# Fitting a nanobody to an anaerobic ribonucleotide reductase activator

How does a binder cover a patch of greasy side chains while also satisfying the backbone groups and charges around it? Burying hydrocarbon is usually favorable, but polar groups that lose their water need new partners. That was the problem posed by a site on the anaerobic ribonucleoside-triphosphate reductase activating protein from Candidatus Woesearchaeota.

Target sequence: MQAYVGGIIPLSTVDWPANVCTVIFFSGCDFKCCYCYNKDFIDFKEEFLKDLKDIKKEIIKNSGFIDAVLFSGGEACLQRQALLTLARFAKKFGLKVGIETNGSKPYSIKSLVNEDLLDFIALDIKAPFKKEIFEKVTQSGTFFKRPEDIIKDIKQTIGILKKNQDKIQIELRTTVVPGLMFRKNDILEIAKEINGLNCRWTLQQFISNKGTLDPKLSNIESPTKKFLENLKKECQKKYSKLRIDIKA

Starting nanobody (VHH): EVQLVESGGGVVQPGRSLRLSCAASGFTISISNLHWVRQAPGKGLEWIGYIAIRGFIDYNPSLKSLVTISRDDSTNTLYLQMNSLRAEDTAIYYCAKGYFLYFFGGFLLLDSYWGKGTLVTVSS

The predicted pose of the binder on its target:
């Protein structure tokens, strides 16, 4: 079996706190977010087509030295069968399994959950669930799948997580981007949608100097820590049970 | 301040062995990912191998039979043992700290710190 895999971090101590993990970056994404920091992994390139046997060999080599395997990259859920195959393999070695995802493929998430393969999920909430701002941020709509259909799928993913939140560690992440996705009401709309999920929600500072998919964003000043802290306070004032972290 | 200082380079005859040292300061090597990387004249960087937390060690498959990486936690020093040296092993050898990200065709060290390198010349 083959899959598009763009790169591997054999031993990471920063991507899943309190765990040493192998990070596997799938290539190919259904979003083209203006601020994407993983732009090298957005496209399905032939040079990224790998035999899963080689990925499994890496997991075997690392297995005595890691706690977990984390699937990231573009969007790992686009390659459902490869994702499930590697998750099952990691579990055979007693490793925890995590995923970083945009949430657009609820059936891949459901399959992971139904097979008890998922210990951690970092779900990126890119924008409020309003079609115009969601499309502006993610550039995800196509002739066959409109922004409102994608939003419906993400809400289905959130629903799956709510039903299984006693056995899955859940983190939500939102990048605050001045001029694009930064207004108090935008962040409050996201807070409304995630309220009631037992998770930590990280508001992340946009860092313009890392090279983004839209080069015009490279010149935008990063939001201050005080700006992010004020957004947190406004969200917690309205939704007092939300646990919010700032990553500046 | 993180610092890495390589030493032990010089001129060596083909077929001989050489051990390089990397003195580390400003961090604890036993909980760090430390690498040896070399650059031959007119060529790109070639990853040799690394030692990571929990004692994980891995090597470039093309060099695995020729090199051994070790560390001494009490002196905060990383070592590269090279055996059966050949002319093509002539290079600047660097010690580096960083998170290893590899591609099937290349590598990067993320959040990396590098030494200035030590020159090894294999010559009769």

Every structure and binding outcome here was computed, not measured. Residues are numbered sequentially along each chain, without an antibody numbering scheme.

In the starting model, the nanobody's CDR3 loop lay along target residues G7 to V14, while CDR2 met target L11, V20 and the region from K61 to D67. Each variant was built on the baseline, the best design up to that point, and compared with it. Substitutions were carried forward only when a variant became the new baseline.

## A52Y

With A52Y, the complex was predicted to form less readily. The small CDR2 alanine had only grazed target L11, and with tyrosine the nanobody could not be placed reliably. There may have been too little room for a ring.

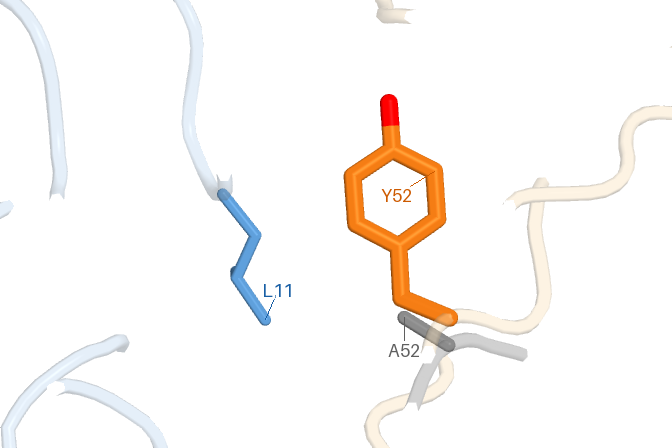
A52Y beside target L11, with the old side chain in gray, the new one in orange and the target in blue. Throughout, dashed lines are the polar contacts of just the one model drawn; the text follows the consensus of the predictions, so the two can differ.

## L101Y and Y102I

Together, L101Y and Y102I seemed not to matter for predicted binding. Binder Y101 kept leucine's contacts with target G7, I8, I9 and F25 and added F41, while binder L110 reached target I9. Binder I102 kept the backbone hydrogen bond to target I8 and the contact with P10, but lost tyrosine's packing against I8 and E58 and its hydrogen bond to E58. Gains and losses may have canceled.

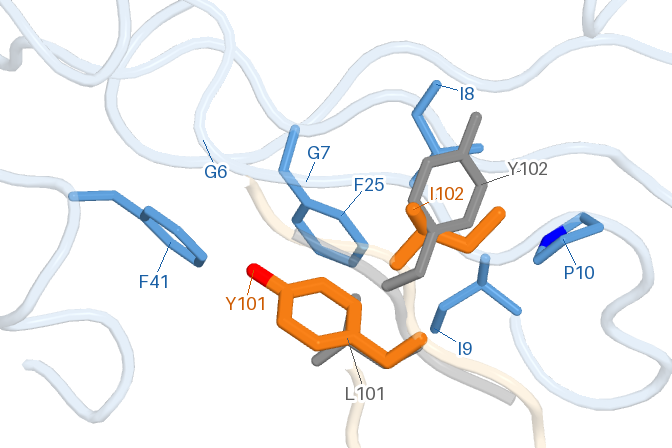
L101Y and Y102I with target G6 through P10, F25 and F41.

## R54K

In silico, R54K lowered the expected affinity. This CDR2 arginine had rested against target V20 and F65, hydrogen-bonded to the F65 backbone and formed a salt bridge with D67. The lysine variant gave no dependable structure. Since lysine keeps the charge, arginine's reach and its flat array of hydrogen bond donors probably mattered too.

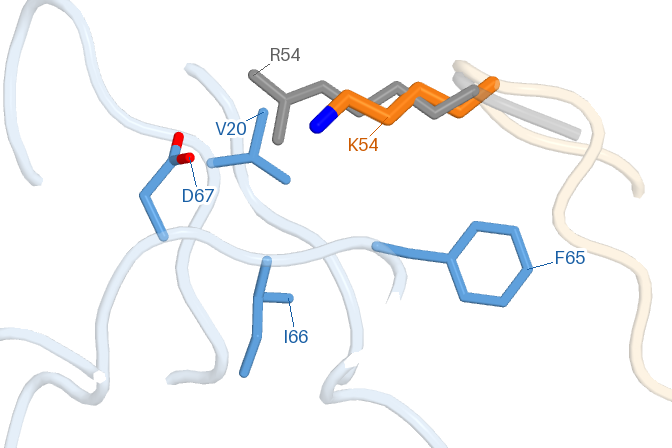
R54K among target V20, F65, I66 and D67.

## F100L and F104P

The variant carrying F100L and F104P was a better predicted binder than the baseline. Leucine met target P10 as phenylalanine had, position 104 traded target K50 for F48, and binder L110 gained contact with target I9. Proline restricts the backbone and may have helped CDR3 settle, though neither substitution was tested alone. Both entered the new baseline.

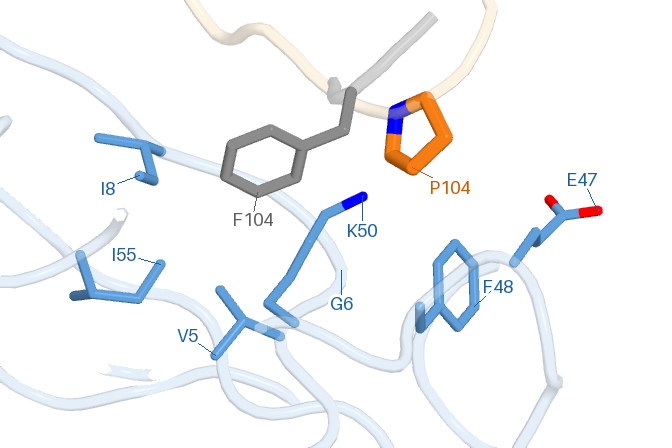
F104P with nearby target residues, including E47, F48 and K50.

## Y102N and P104K

The computed verdict on Y102N with P104K was a large loss. Asparagine retained only the backbone hydrogen bond to target I8, giving up tyrosine's side-chain contacts with I8, P10 and E58. Lysine lay against target E47 instead of F48, and binder L101 lost touch with target I8. Two polar replacements probably loosened the loop's hydrophobic fit.

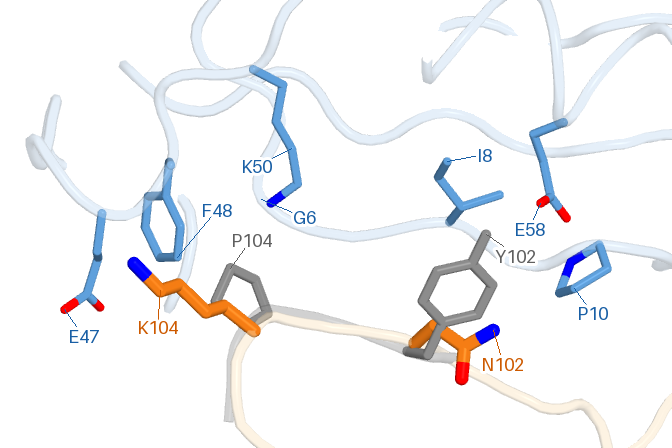
Y102N and P104K near target I8, P10, E47, F48 and E58.

## R54L and F56R

Given R54L and F56R, binding was expected to be greatly diminished. No trustworthy arrangement of the complex emerged. Leucine could not supply arginine's salt bridge to target D67, and binder F56 had been nestled against target L11, K61 and F65. A positive charge so near K61 may have added to the cost.

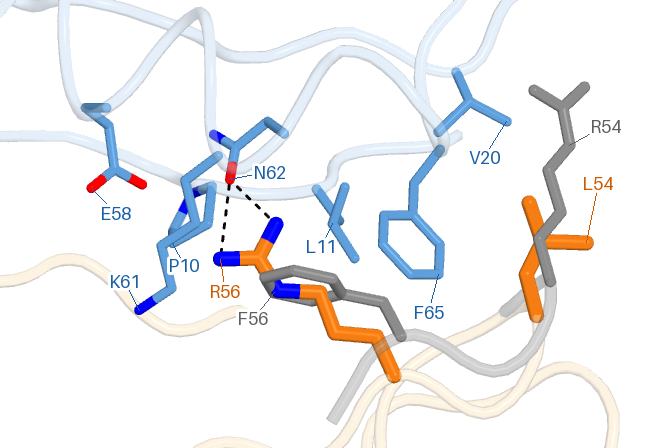
R54L and F56R near target L11, V20, K61, N62 and F65.

## L100Y

After L100Y, the modelled complex was less ready to form. Both side chains touched target P10, so the contacts alone did not explain the drop. Leucine's compact shape may have suited the proline ring better.

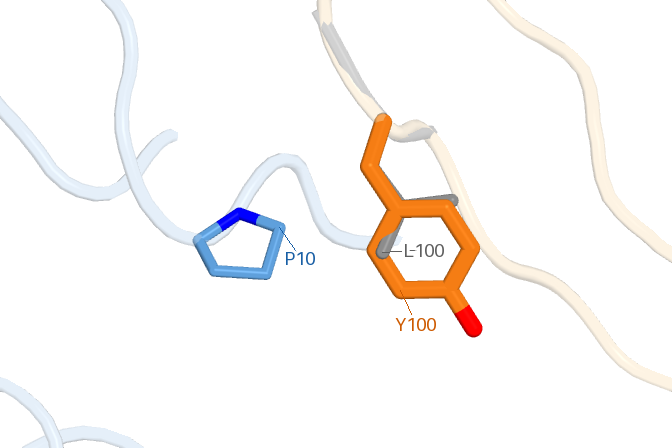
L100Y next to target P10.

## L100M

L100M seemed to hurt predicted binding. Again the contact with target P10 survived. Methionine is hydrophobic but unbranched and more flexible, which suggested that shape mattered here as well as greasiness.

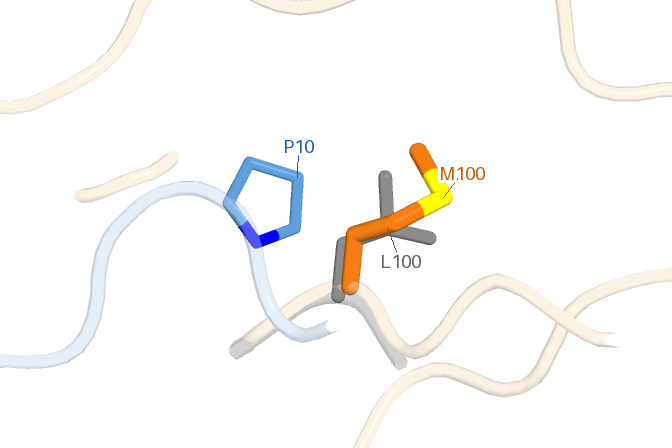
L100M next to target P10.

## G55D

By computation, G55D left affinity about where it was. Glycine and aspartate each only brushed target F65, so this CDR2 position probably lay far enough out to tolerate a charge. The baseline kept glycine.

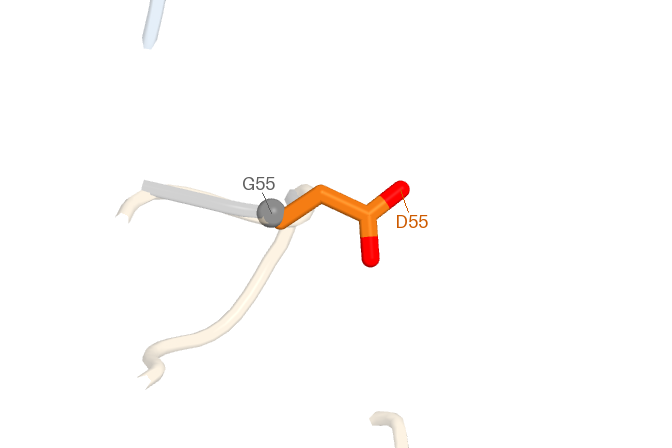
G55D, with no target residue close enough to be drawn.

## Y50W and R54I

The Y50W and R54I variant was predicted to be a far worse binder than the baseline. Its placement on the target was uncertain. Binder Y50 had leaned on target L11, where tryptophan may have been too bulky, and isoleucine lacked the groups that had tied arginine to target F65 and D67. Either change could have been responsible.

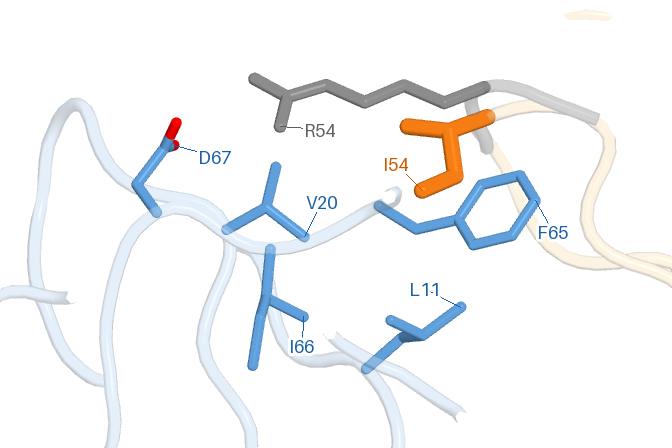
R54I with target L11, V20, F65, I66 and D67.

## Y50H and L100R

For Y50H with L100R, the prediction was a large loss of binding. The original residues had covered target L11 and P10, respectively, and their replacements could not be positioned with confidence. Histidine and a charged arginine were plausibly poor partners for that nonpolar pair, although their effects were not separated.

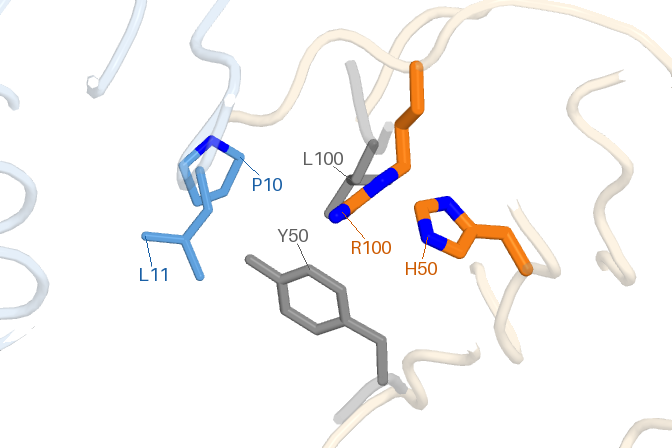
Y50H and L100R beside target P10 and L11.

## N33W and L101Y

With N33W and L101Y, expected binding fell sharply. In CDR1, N33 had hydrogen-bonded to the backbone of target L11, while binder L101 had sat among target G7, I8, I9, F25 and F41. The variant yielded no reliable complex. The earlier tolerance of L101Y cast suspicion on the bulky tryptophan, but that result came with a different partner substitution and baseline.

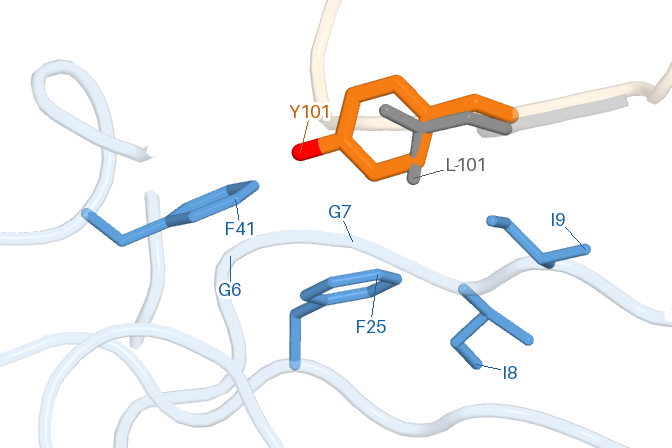
L101Y among target G6 through I9, F25 and F41.

## L100K and Y102M

A nanobody bearing L100K and Y102M was predicted to form its complex less readily. Lysine only skimmed target I8, I9 and P10, whereas leucine had sat against P10. Methionine kept the backbone bond to target I8 and contacts with P10 and E58, but lost the I8 packing and E58 hydrogen bond. A looser fit at either position could explain the result.

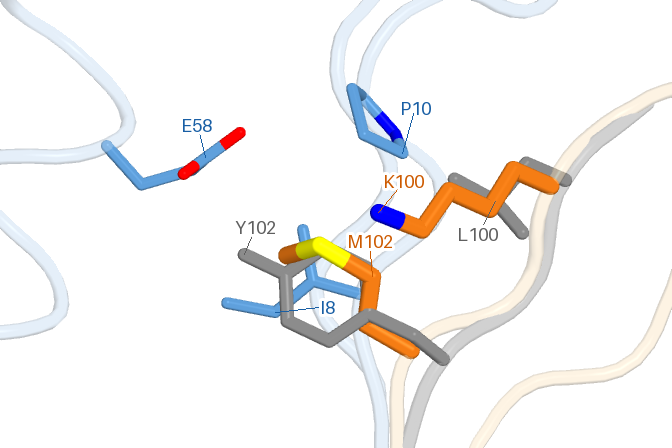
L100K and Y102M with target I8, P10 and E58.

## L108K

L108K seemed to help binding in the model. This CDR3 leucine had made no consistent contact with the target, whereas lysine formed a salt bridge with target D40. Its long, positive side chain probably put an idle position to work. This variant became the baseline.

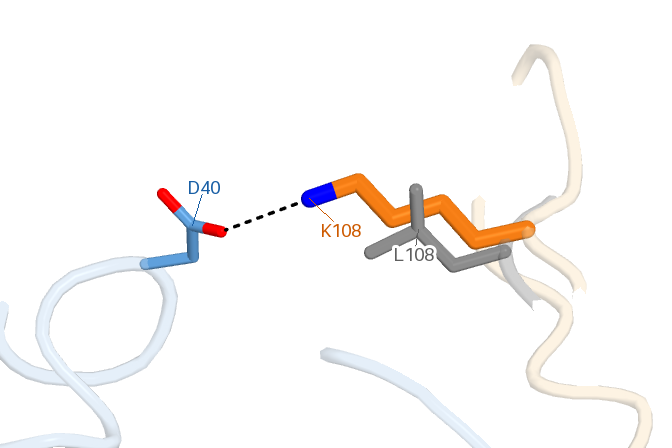
L108K beside target D40.

## Y99H

In silico, Y99H made little difference to expected affinity. Histidine preserved tyrosine's contacts with target S12 and V14 and its hydrogen bond to T13, and added another to the T13 backbone. Either polar ring apparently suited this loop, and the extra bond brought no clear benefit. Tyrosine stayed.

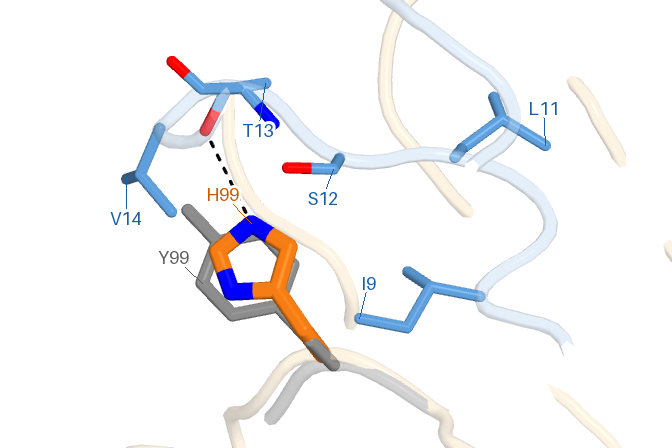
Y99H near target I9 and L11 through V14.

## I53V and R54L

The variant with I53V and R54L was a far worse predicted binder than the baseline. Valine still met target T13, but leucine made only glancing contact with target F65, losing arginine's V20 contact, backbone hydrogen bond and D67 salt bridge. That pointed toward R54L without isolating it.

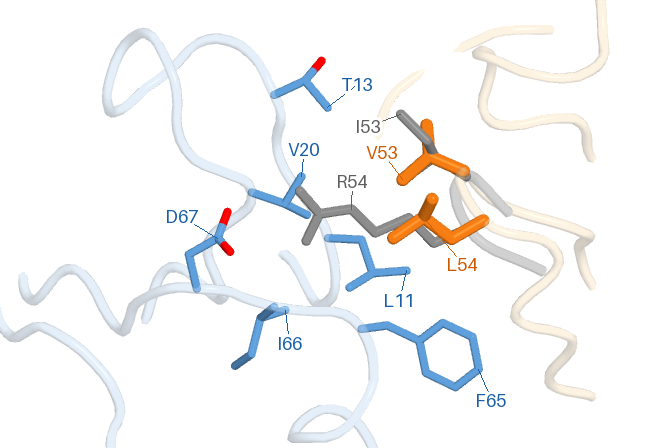
I53V and R54L near target T13, V20, F65 and D67.

## What this target wants from a binder

The best design carried F100L, F104P and L108K. It was predicted to bind far better than the start, with a confidently modelled interface.

Final sequence: EVQLVESGGGVVQPGRSLRLSCAASGFTISISNLHWVRQAPGKGLEWIGYIAIRGFIDYNPSLKSLVTISRDDSTNTLYLQMNSLRAEDTAIYYCAKGYLLYFPGGFKLLDSYWGKGTLVTVSS

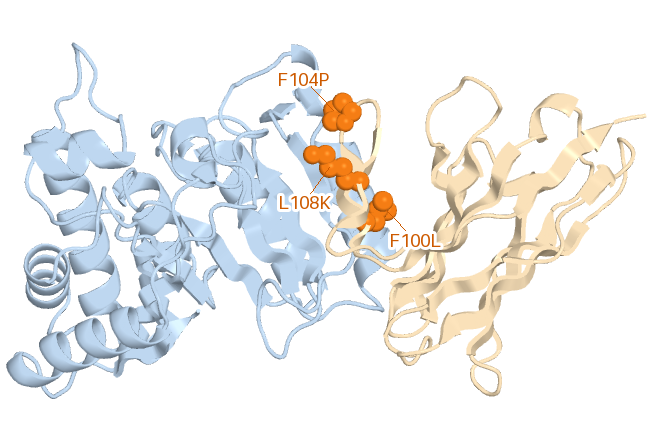
The final complex, with the target in pale blue, the nanobody in pale orange and the side chains that differ from the start as orange spheres.

In CDR2, the predictions favored arginine at 54, facing target F65 and D67. Every variant that replaced it fared worse, even with lysine. Nearby, binder F56 covered target L11 and F65, and binder D58, never varied, paired with target K61.

In CDR3, they favored leucine at 100 against target P10, a large hydrophobic side chain at 101, and a residue at 102 that added side-chain packing to its backbone bond with target I8. Proline at 104 was favored in company with L100, and lysine at 108 supplied a partner for target D40. Position 99 accepted either tyrosine or histidine.

The predictions argued against tyrosine at binder position 52 and against tyrosine or methionine at 100. With less certainty, because these substitutions came in pairs, they also discouraged positive charges at 56, 100 and 104, asparagine at 102, tryptophan at 33 and replacing Y50.